# A minibinder for (4S)-4-hydroxy-5-phosphonooxypentane-2,3-dione isomerase

The target is bacterial (4S)-4-hydroxy-5-phosphonooxypentane-2,3-dione isomerase.

Target sequence: MYIVHVFVHVKPDHIEAFKAATIENARNGVQEPGIARFDVIQQADDPTRFVLIEVYRTPDDPAKHKETAHYTQWREVCEPLLAEPRSRVVYDNVFPDEQGW

Starting binder sequence: GLEERIEKNAKKALEKLLKKIEDEELRKEVEKYLDKIIEEAKKYFNSGKSLLAAIPFEFKGQKYTIYVFKLKNGGFLIILLPQN

Co-folded model of the target and the binder:
């Protein structure tokens, strides 16, 4: 699997708007054949911080996600809500194997 | 003009949301907010803000919020989210 964690820091007055827009993108994202999982998690002790856990089936599938209308809309509406630019780290799965996603 | 485009685009965006609502009674309730959505969109369209409106309501004991976002093309993304 090709796994991406996106680290997001949201302006404090935009937390709920960020959740709304990001849930919409995640709901559409899980319908993409190249996406096995799309989780949105909020840091327990800092509500302004989120991680998007994006599990792609191939290294080419992130580019396909970024070409969708729902991703483009998400980026447009969410970028002004962020306190700083988001960052990302790429991972390979160690467990489970590919059949477990 | 601009206001007519805002009304057209808000109707189009709300239609997209309504098609996703499976509960017919909730769909009808959300549809009633078209005029409020247009009002907020017109008021804040040129504000420079991405989020133009967050409209709370309650239906059958469940709280909801309608979020109205401006898109770069002058259209809107309208999202319904249940609240705790």
């Amino acid at each position: 699997m090709y796994i991406v964690h996106v680290f997001v820091h949201v302006k404090p007055d935009h937390i709920e708007a960020f959740k709304a827009a990001t849930i919409e993108n995640a709901r559409n994202g899980v319908q993409e054949p190249g996406i096995a999982r799309f989780d949105v998690i909020q840091q327990a002790d800092d509500p302004t911080r989120f991680v998007l856990i994006e599990v792609y089936r191939t290294p080419d599938d992130p580019a396909k996600h970024k070409e969708t209308a729902h991703y483009t809309q998400w980026r447009e509406v969410c970028e002004p809500l962020l306190a700083e630019p988001r960052s990302r780290v790429v991972y390979d799965n160690v467990f489970p194997d590919e059949q477990g996603w | 003009g601009l206001e007519e485009r805002i009304e057209k685009n808000a109707k189009k965006a709300l239609e997209k949301l309504l098609k996703k609502i499976e509960d017919e009674e909730l769909r009808k309730e959300v549809e009633k907010y078209l005029d409020k959505i247009i009002e907020e969109a017109k008021k804040y369209f040129n504000s420079g803000k991405s989020l133009l409106a967050a409209i709370p309501f309650e239906f059958k004991g469940q709280k909801y919020t309608i979020y109205v976002f401006k898109l770069k093309n002058g259209g809107f993304l309208i999202i319904l989210l249940p609240q705790n």

All structures and outcomes described here are computed predictions, and none has been measured.

## The binder's second helix and second strand

Relative to the starting design, which is the first parent sequence, the binder swap Tyr44Asn leaves the predicted association about the same. Position 44 lies in the second helix, where neither tyrosine nor asparagine keeps in contact with the target, which probably explains the tolerance. The swap is not kept.

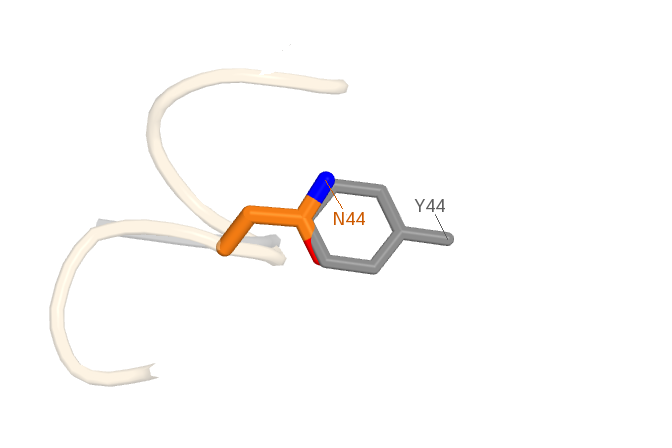
Tyr44Asn, with the old side chain in gray and the new in orange; target residues, blue in close-ups, are too distant to appear here. Here and below, any dashes link polar atoms that lie close in one sampled model; some don't hold up in repeat predictions, and the text doesn't count them.

In the Leu71Tyr variant, modelled binding is far weaker than in the parent sequence. Leu71, on the binder's second strand, rests against target Gln73, but with tyrosine there the binder has no reliable placement on the target. The longer, rigid ring may not fit the space that leucine occupies, and leucine stays.

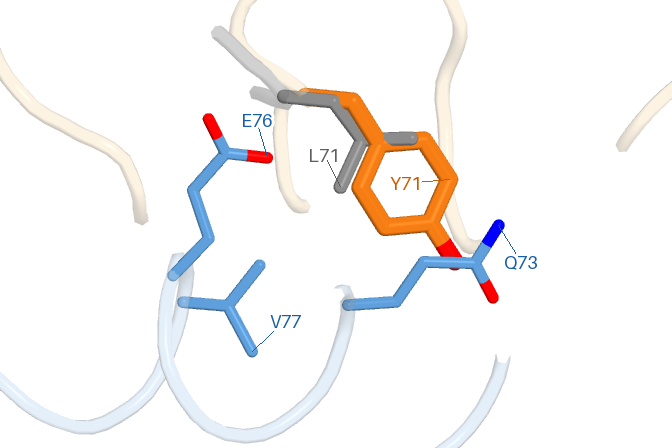
Leu71Tyr beside target Gln73, Glu76 and Val77.

Should the binder carry Ile37Val and Phe69Leu, its affinity is expected to fall sharply. Ile37, in the second helix, has no lasting target contact, whereas Phe69, on the second strand, spans target Ala17, Ala21 and Val77. The variant finds no convincing binding position and is dropped. Leucine may be too small to cover this nonpolar patch, although the round cannot exclude an effect of Val37 on the binder's fold.

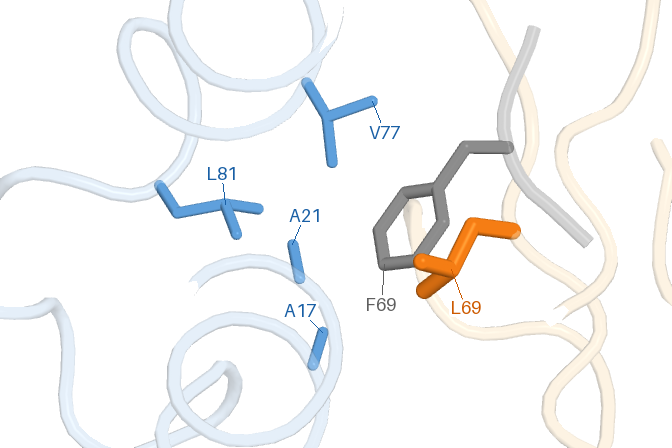
Phe69Leu among the target's Ala17, Ala21, Val77 and Leu81.

## A salt bridge and a loop contact

For Lys20Arg, computed binding is essentially unaltered. Lys20, in the binder's first helix, forms a salt bridge with target Glu24. Arginine preserves that pairing but also brings its positive charge close to target Arg27, which may offset any benefit. The parent sequence keeps lysine.

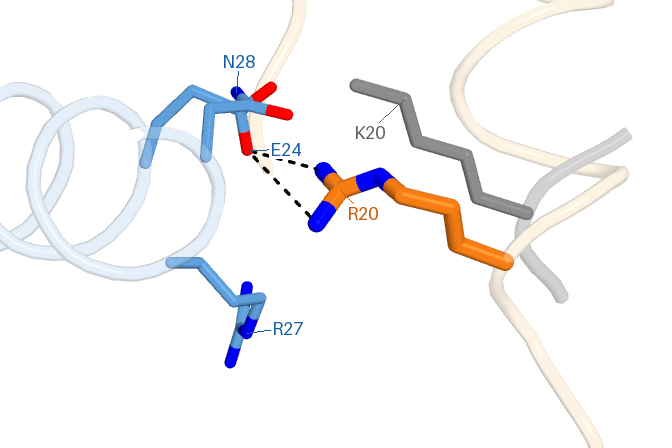
Lys20Arg with target Glu24, Arg27 and Asn28.

Relative to the parent sequence, Ser50Leu weakens the predicted association. This loop serine hydrogen-bonds to the backbone of target Val77 and lies against both Val77 and Pro80. Leucine, with no hydroxyl, retains only the Pro80 contact, and binder Tyr67 also loses touch with target Ala17. Added nonpolar surface seems a poor exchange for the hydrogen bond, and serine remains.

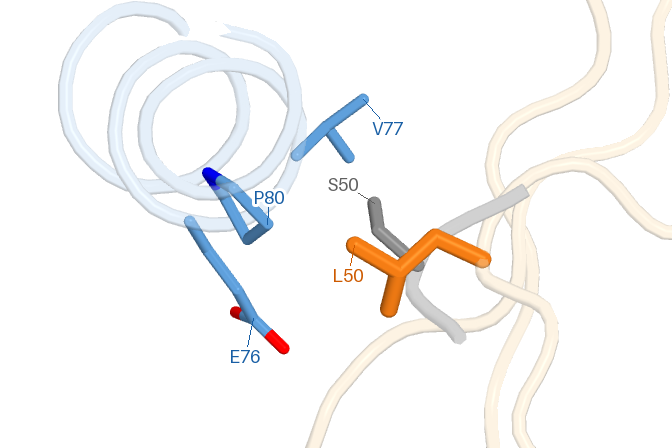
Ser50Leu near target Glu76, Val77 and Pro80.

## Along the target helix from Glu16 to Glu24

In the Tyr67Phe variant, modelled binding is stronger than in the parent sequence. Either ring, projecting from the second strand, lies against target Glu16, Ala17 and Ala20, and after the swap binder Leu81 also reaches Glu16. The ring's unchanged partners do not explain the gain, though shedding the hydroxyl may suit an alanine-rich surface or let the neighboring strand settle closer. This variant becomes the parent sequence.

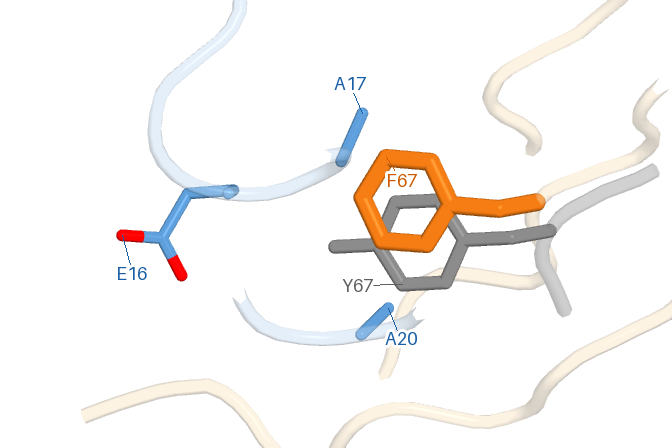
Tyr67Phe against target Glu16, Ala17 and Ala20.

Should the binder carry Gln83Lys, its predicted affinity falls. Gln83, in a loop near the binder's end, only grazes target Glu16, while lysine brushes target Arg27 instead. Binder Ser50 gains packing against target Val77, but binder Leu81 loses its contact with Glu16. That loss, or the meeting of like charges, may account for the decline. The swap is discarded.

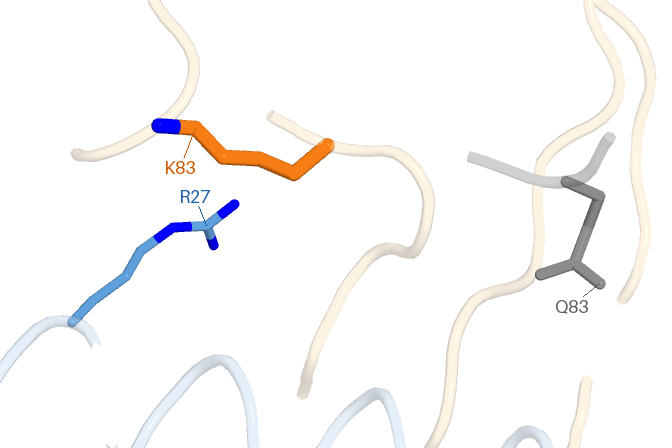
Gln83Lys near target Arg27, with the old binder laid onto the new pose.

For Ile79Tyr together with Gln83Tyr, computed binding is far weaker. Ile79, on the third strand, fits against target Ala20, Ala21 and Glu24, while Gln83 only skims Glu16. With both tyrosines present, no dependable complex emerges. Crowding at the closely packed position 79 is a plausible cause, but neither swap is tested alone, and neither is kept.

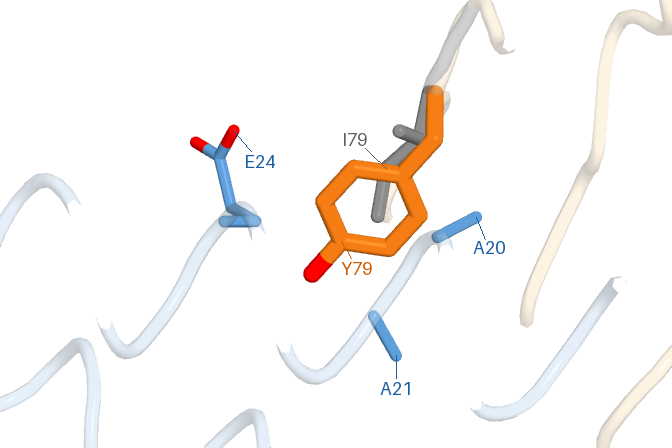
Ile79Tyr with target Ala20, Ala21 and Glu24, the variant laid onto the earlier design's pose.

## The second strand and the loops facing the target

Relative to the parent sequence, Ser50Phe combined with Phe67Tyr greatly weakens the predicted association. Phe50 leans on target Pro80 but gives up the hydrogen bond to the Val77 backbone. Tyr67 still meets target Glu16, Ala17 and Ala20, yet binder Leu81 loses Glu16. Both swaps probably contribute, since one resembles Ser50Leu and the other reverses an earlier gain. The pair is set aside.

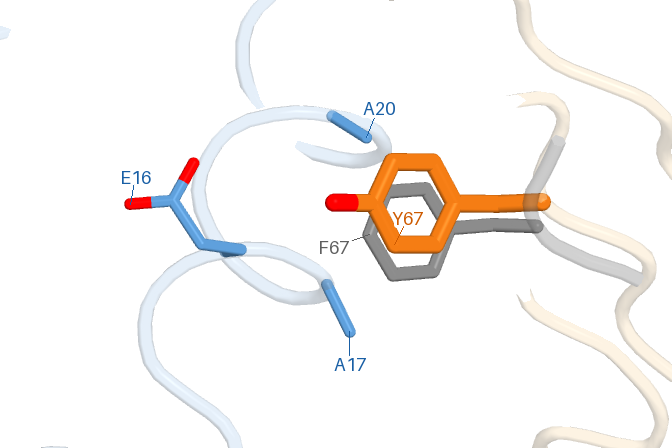
Phe67Tyr against target Glu16, Ala17 and Ala20.

In the Ser50Gln variant, modelled binding is weaker than in the parent sequence. Glutamine touches target Pro80 and hydrogen-bonds to the backbone of Glu76 instead of Val77, while binder Leu51 loses contact with target Ala17. Polarity alone thus seems insufficient: leucine, phenylalanine and glutamine all forfeit the particular bond that the short serine makes. Ser50 is retained.

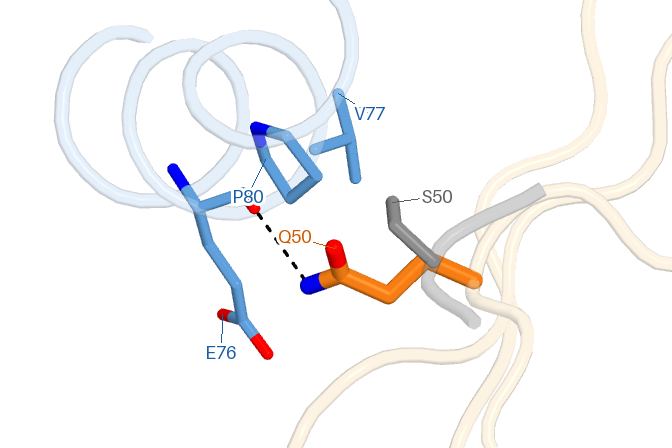
Ser50Gln near target Glu76, Val77 and Pro80.

Should the binder carry Phe67Leu and Lys72Met, its affinity is expected to drop steeply. In the parent sequence, Phe67 covers target Glu16, Ala17 and Ala20, and the loop residue Lys72 holds target Glu76 through packing and a backbone hydrogen bond. The variant cannot be placed with any certainty and is not kept. It lacks both a flat ring and a positive charge beside an acidic residue, and either loss could matter.

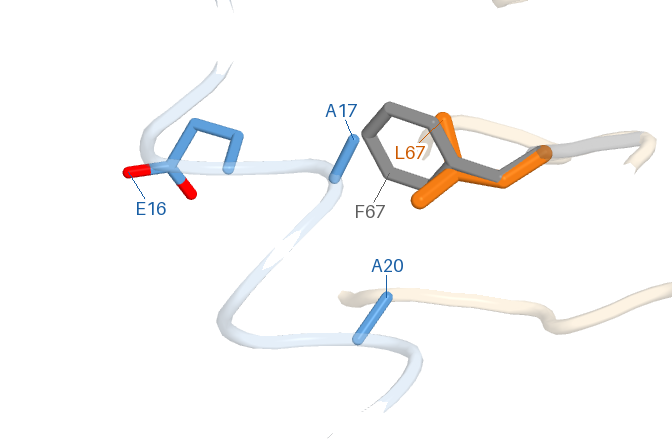
Phe67Leu with target Glu16, Ala17 and Ala20, the variant laid onto the earlier design's pose.

For Leu71Ile with Lys72Thr, the computation gives weaker binding. Isoleucine lies against target Glu76 rather than Gln73, while threonine preserves the packing and backbone hydrogen bond that lysine makes with Glu76. The shift suggests that a side chain branching nearer the backbone fits position 71 less well, though the lost charge at 72 may also count. The parent sequence stands.

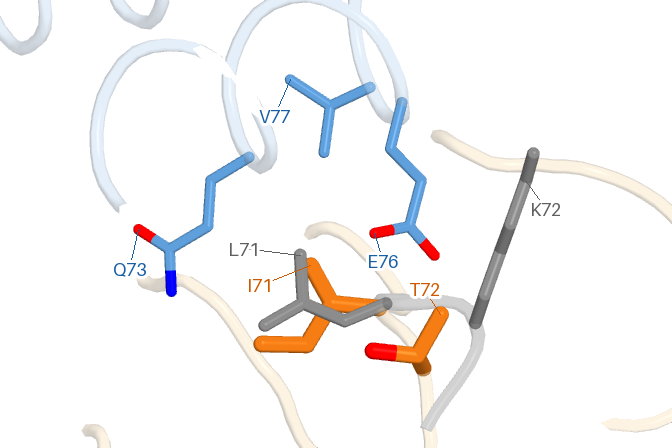
Leu71Ile and Lys72Thr beside target Gln73, Glu76 and Val77.

Relative to the parent sequence, Leu71Thr with Lys72His weakens the predicted association. The small, polar threonine makes only glancing contact with target Gln73, Glu76 and Val77. Histidine keeps lysine's contacts with Glu76 and adds a hydrogen bond to it, and binder Leu77 now meets target Gln73. These additions apparently fail to repay the loss of leucine's packing or lysine's charge, and both swaps are dropped.

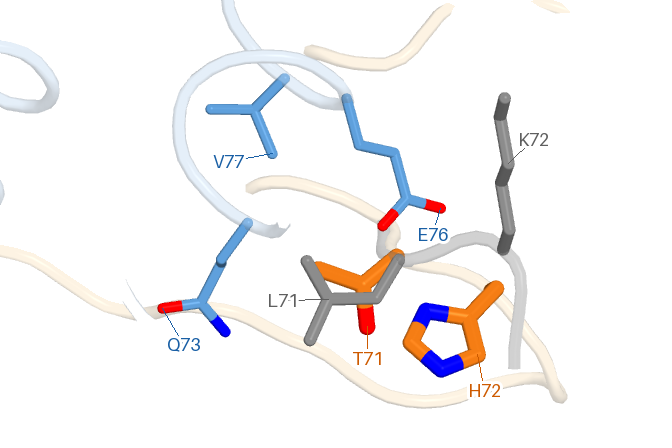
Leu71Thr and Lys72His beside target Gln73, Glu76 and Val77.

In the Phe69Lys variant, modelled binding is far weaker than in the parent sequence. Without the ring that spans target Ala17, Ala21 and Val77, the binder has no well-defined seat. Burying a charge on this nonpolar patch is likely to be costly, and here the effect belongs to position 69 alone. Phenylalanine stays.

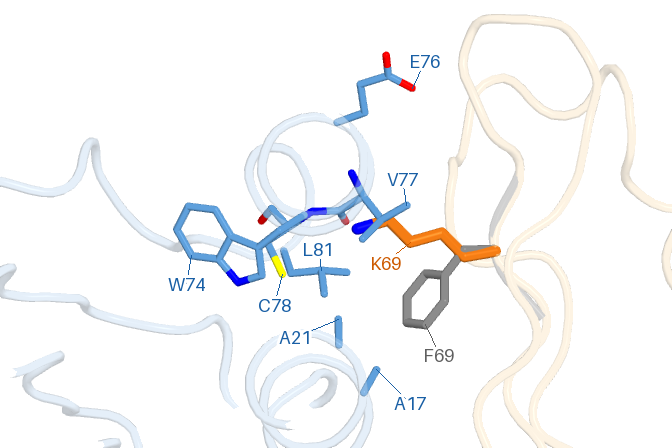
Phe69Lys among target residues including Ala17, Ala21, Trp74 and Val77, the variant laid onto the earlier design's pose.

Should the binder carry Phe67Val, its predicted affinity falls a long way. Valine is probably too short to cover target Glu16, Ala17 and Ala20 as the ring does, and no trustworthy arrangement of the complex is found. This agrees with the round that included Leu67, since only phenylalanine and tyrosine have supported a defined complex here. The swap is rejected.

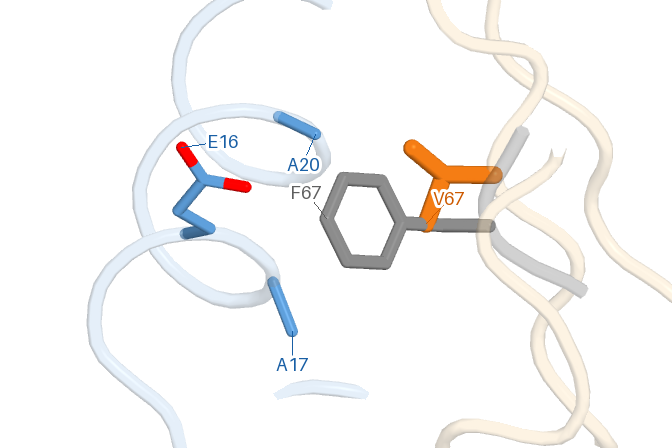
Phe67Val with target Glu16, Ala17 and Ala20.

## The third strand, the binder's helices and its tail

For Leu14Phe together with Leu81Tyr, computed binding is tighter. Position 14, in the first helix, has no persistent target contact with either side chain. On the third strand, binder Leu81 touches target Glu16 and Ala20; tyrosine keeps both, extends to Lys19 and hydrogen-bonds to Glu16. A ring tipped with a hydroxyl seems well suited to this spot, where alanine borders charged residues. The contacts point to Tyr81, but Phe14 could contribute through the fold, and the round does not separate them. Both swaps enter the parent sequence.

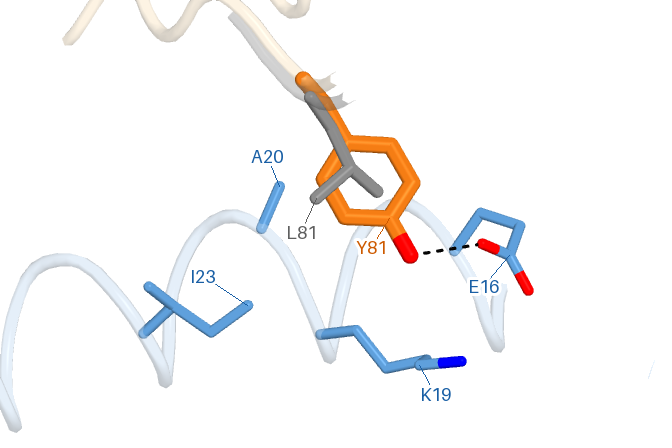
Binder Leu81Tyr with target Glu16, Lys19, Ala20 and Ile23.

Relative to this new parent sequence, Ile38Val makes no appreciable difference to the predicted association. Neither side chain at this second-helix position engages the target steadily, so removing a methyl group appears harmless. Isoleucine is kept.

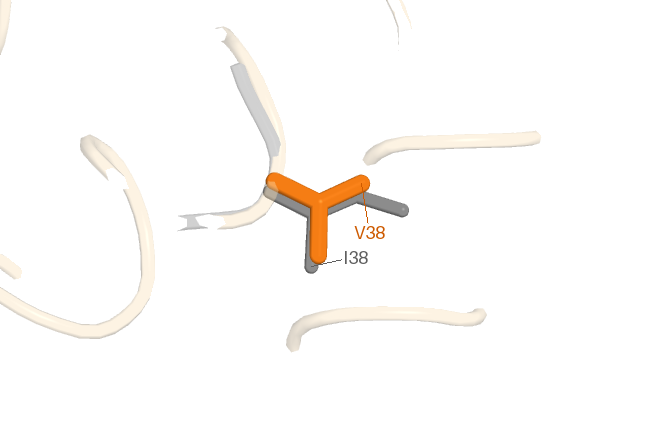
Ile38Val, with no target residue near enough to be drawn.

In the Gln83Lys variant, now made alongside Phe14 and Tyr81, modelled binding is weaker than in the parent sequence. Glutamine's faint contact with target Glu16 gives way to a positive charge near target Arg27. Lysine ends up beside this arginine in both backgrounds, which supports repulsion as the reason. Glutamine remains.

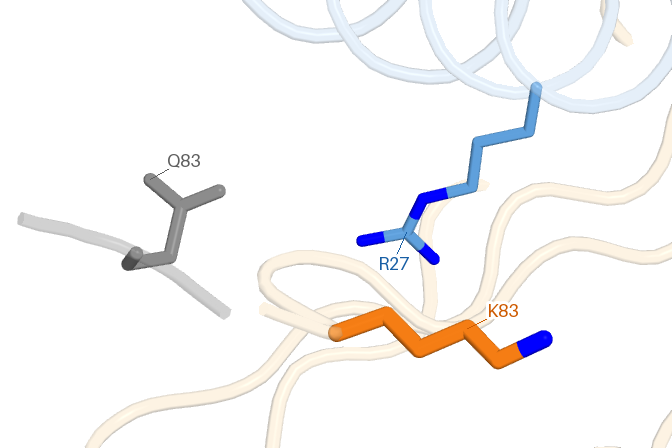
Gln83Lys beside target Arg27, with the old binder laid onto the new pose.

## The interface as a whole

The best design carries Leu14Phe, Tyr67Phe and Leu81Tyr. It is predicted to bind far better than the starting design, and its interface is modelled with confidence.

Final binder sequence: GLEERIEKNAKKAFEKLLKKIEDEELRKEVEKYLDKIIEEAKKYFNSGKSLLAAIPFEFKGQKYTIFVFKLKNGGFLIILYPQN

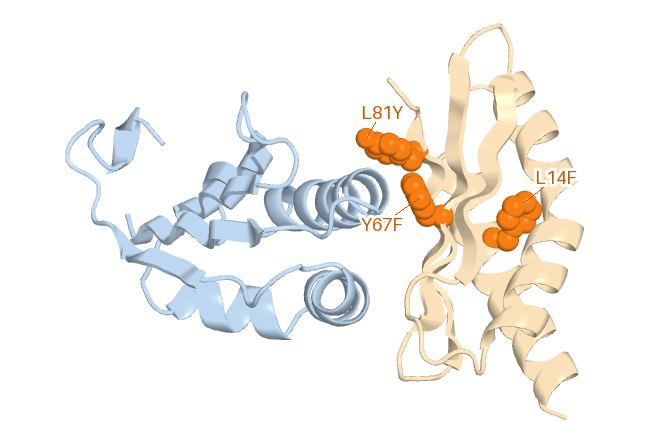
The whole final complex, with the target in pale blue, the binder in pale orange and the side chains that differ from the start as orange spheres.

The predictions favor a binder whose strands lay nonpolar side chains over target Ala17, Ala20, Ala21 and Val77. Phenylalanine is the best of the residues tried at binder positions 67 and 69, with Ile79 alongside and Leu71 against target Gln73. At binder position 81, they favor a tyrosine that reaches target Lys19 and hydrogen-bonds to Glu16, at least in the company of binder Phe14.

Around this patch, the favored design keeps a short serine at 50 for the target's Val77 backbone, a positive residue at 20 for target Glu24, and Lys72 against target Glu76, although lysine's own contribution there is never isolated. The swaps at binder positions 38 and 44, away from the interface, change little.

The predictions argue against a small aliphatic residue at binder position 67, lysine at 69, tyrosine at 71, larger side chains at 50, and a positive charge at 83 near target Arg27. Leucine at 69, isoleucine or threonine at 71 and tyrosine at 79 also look unfavorable, though that evidence comes only from paired swaps.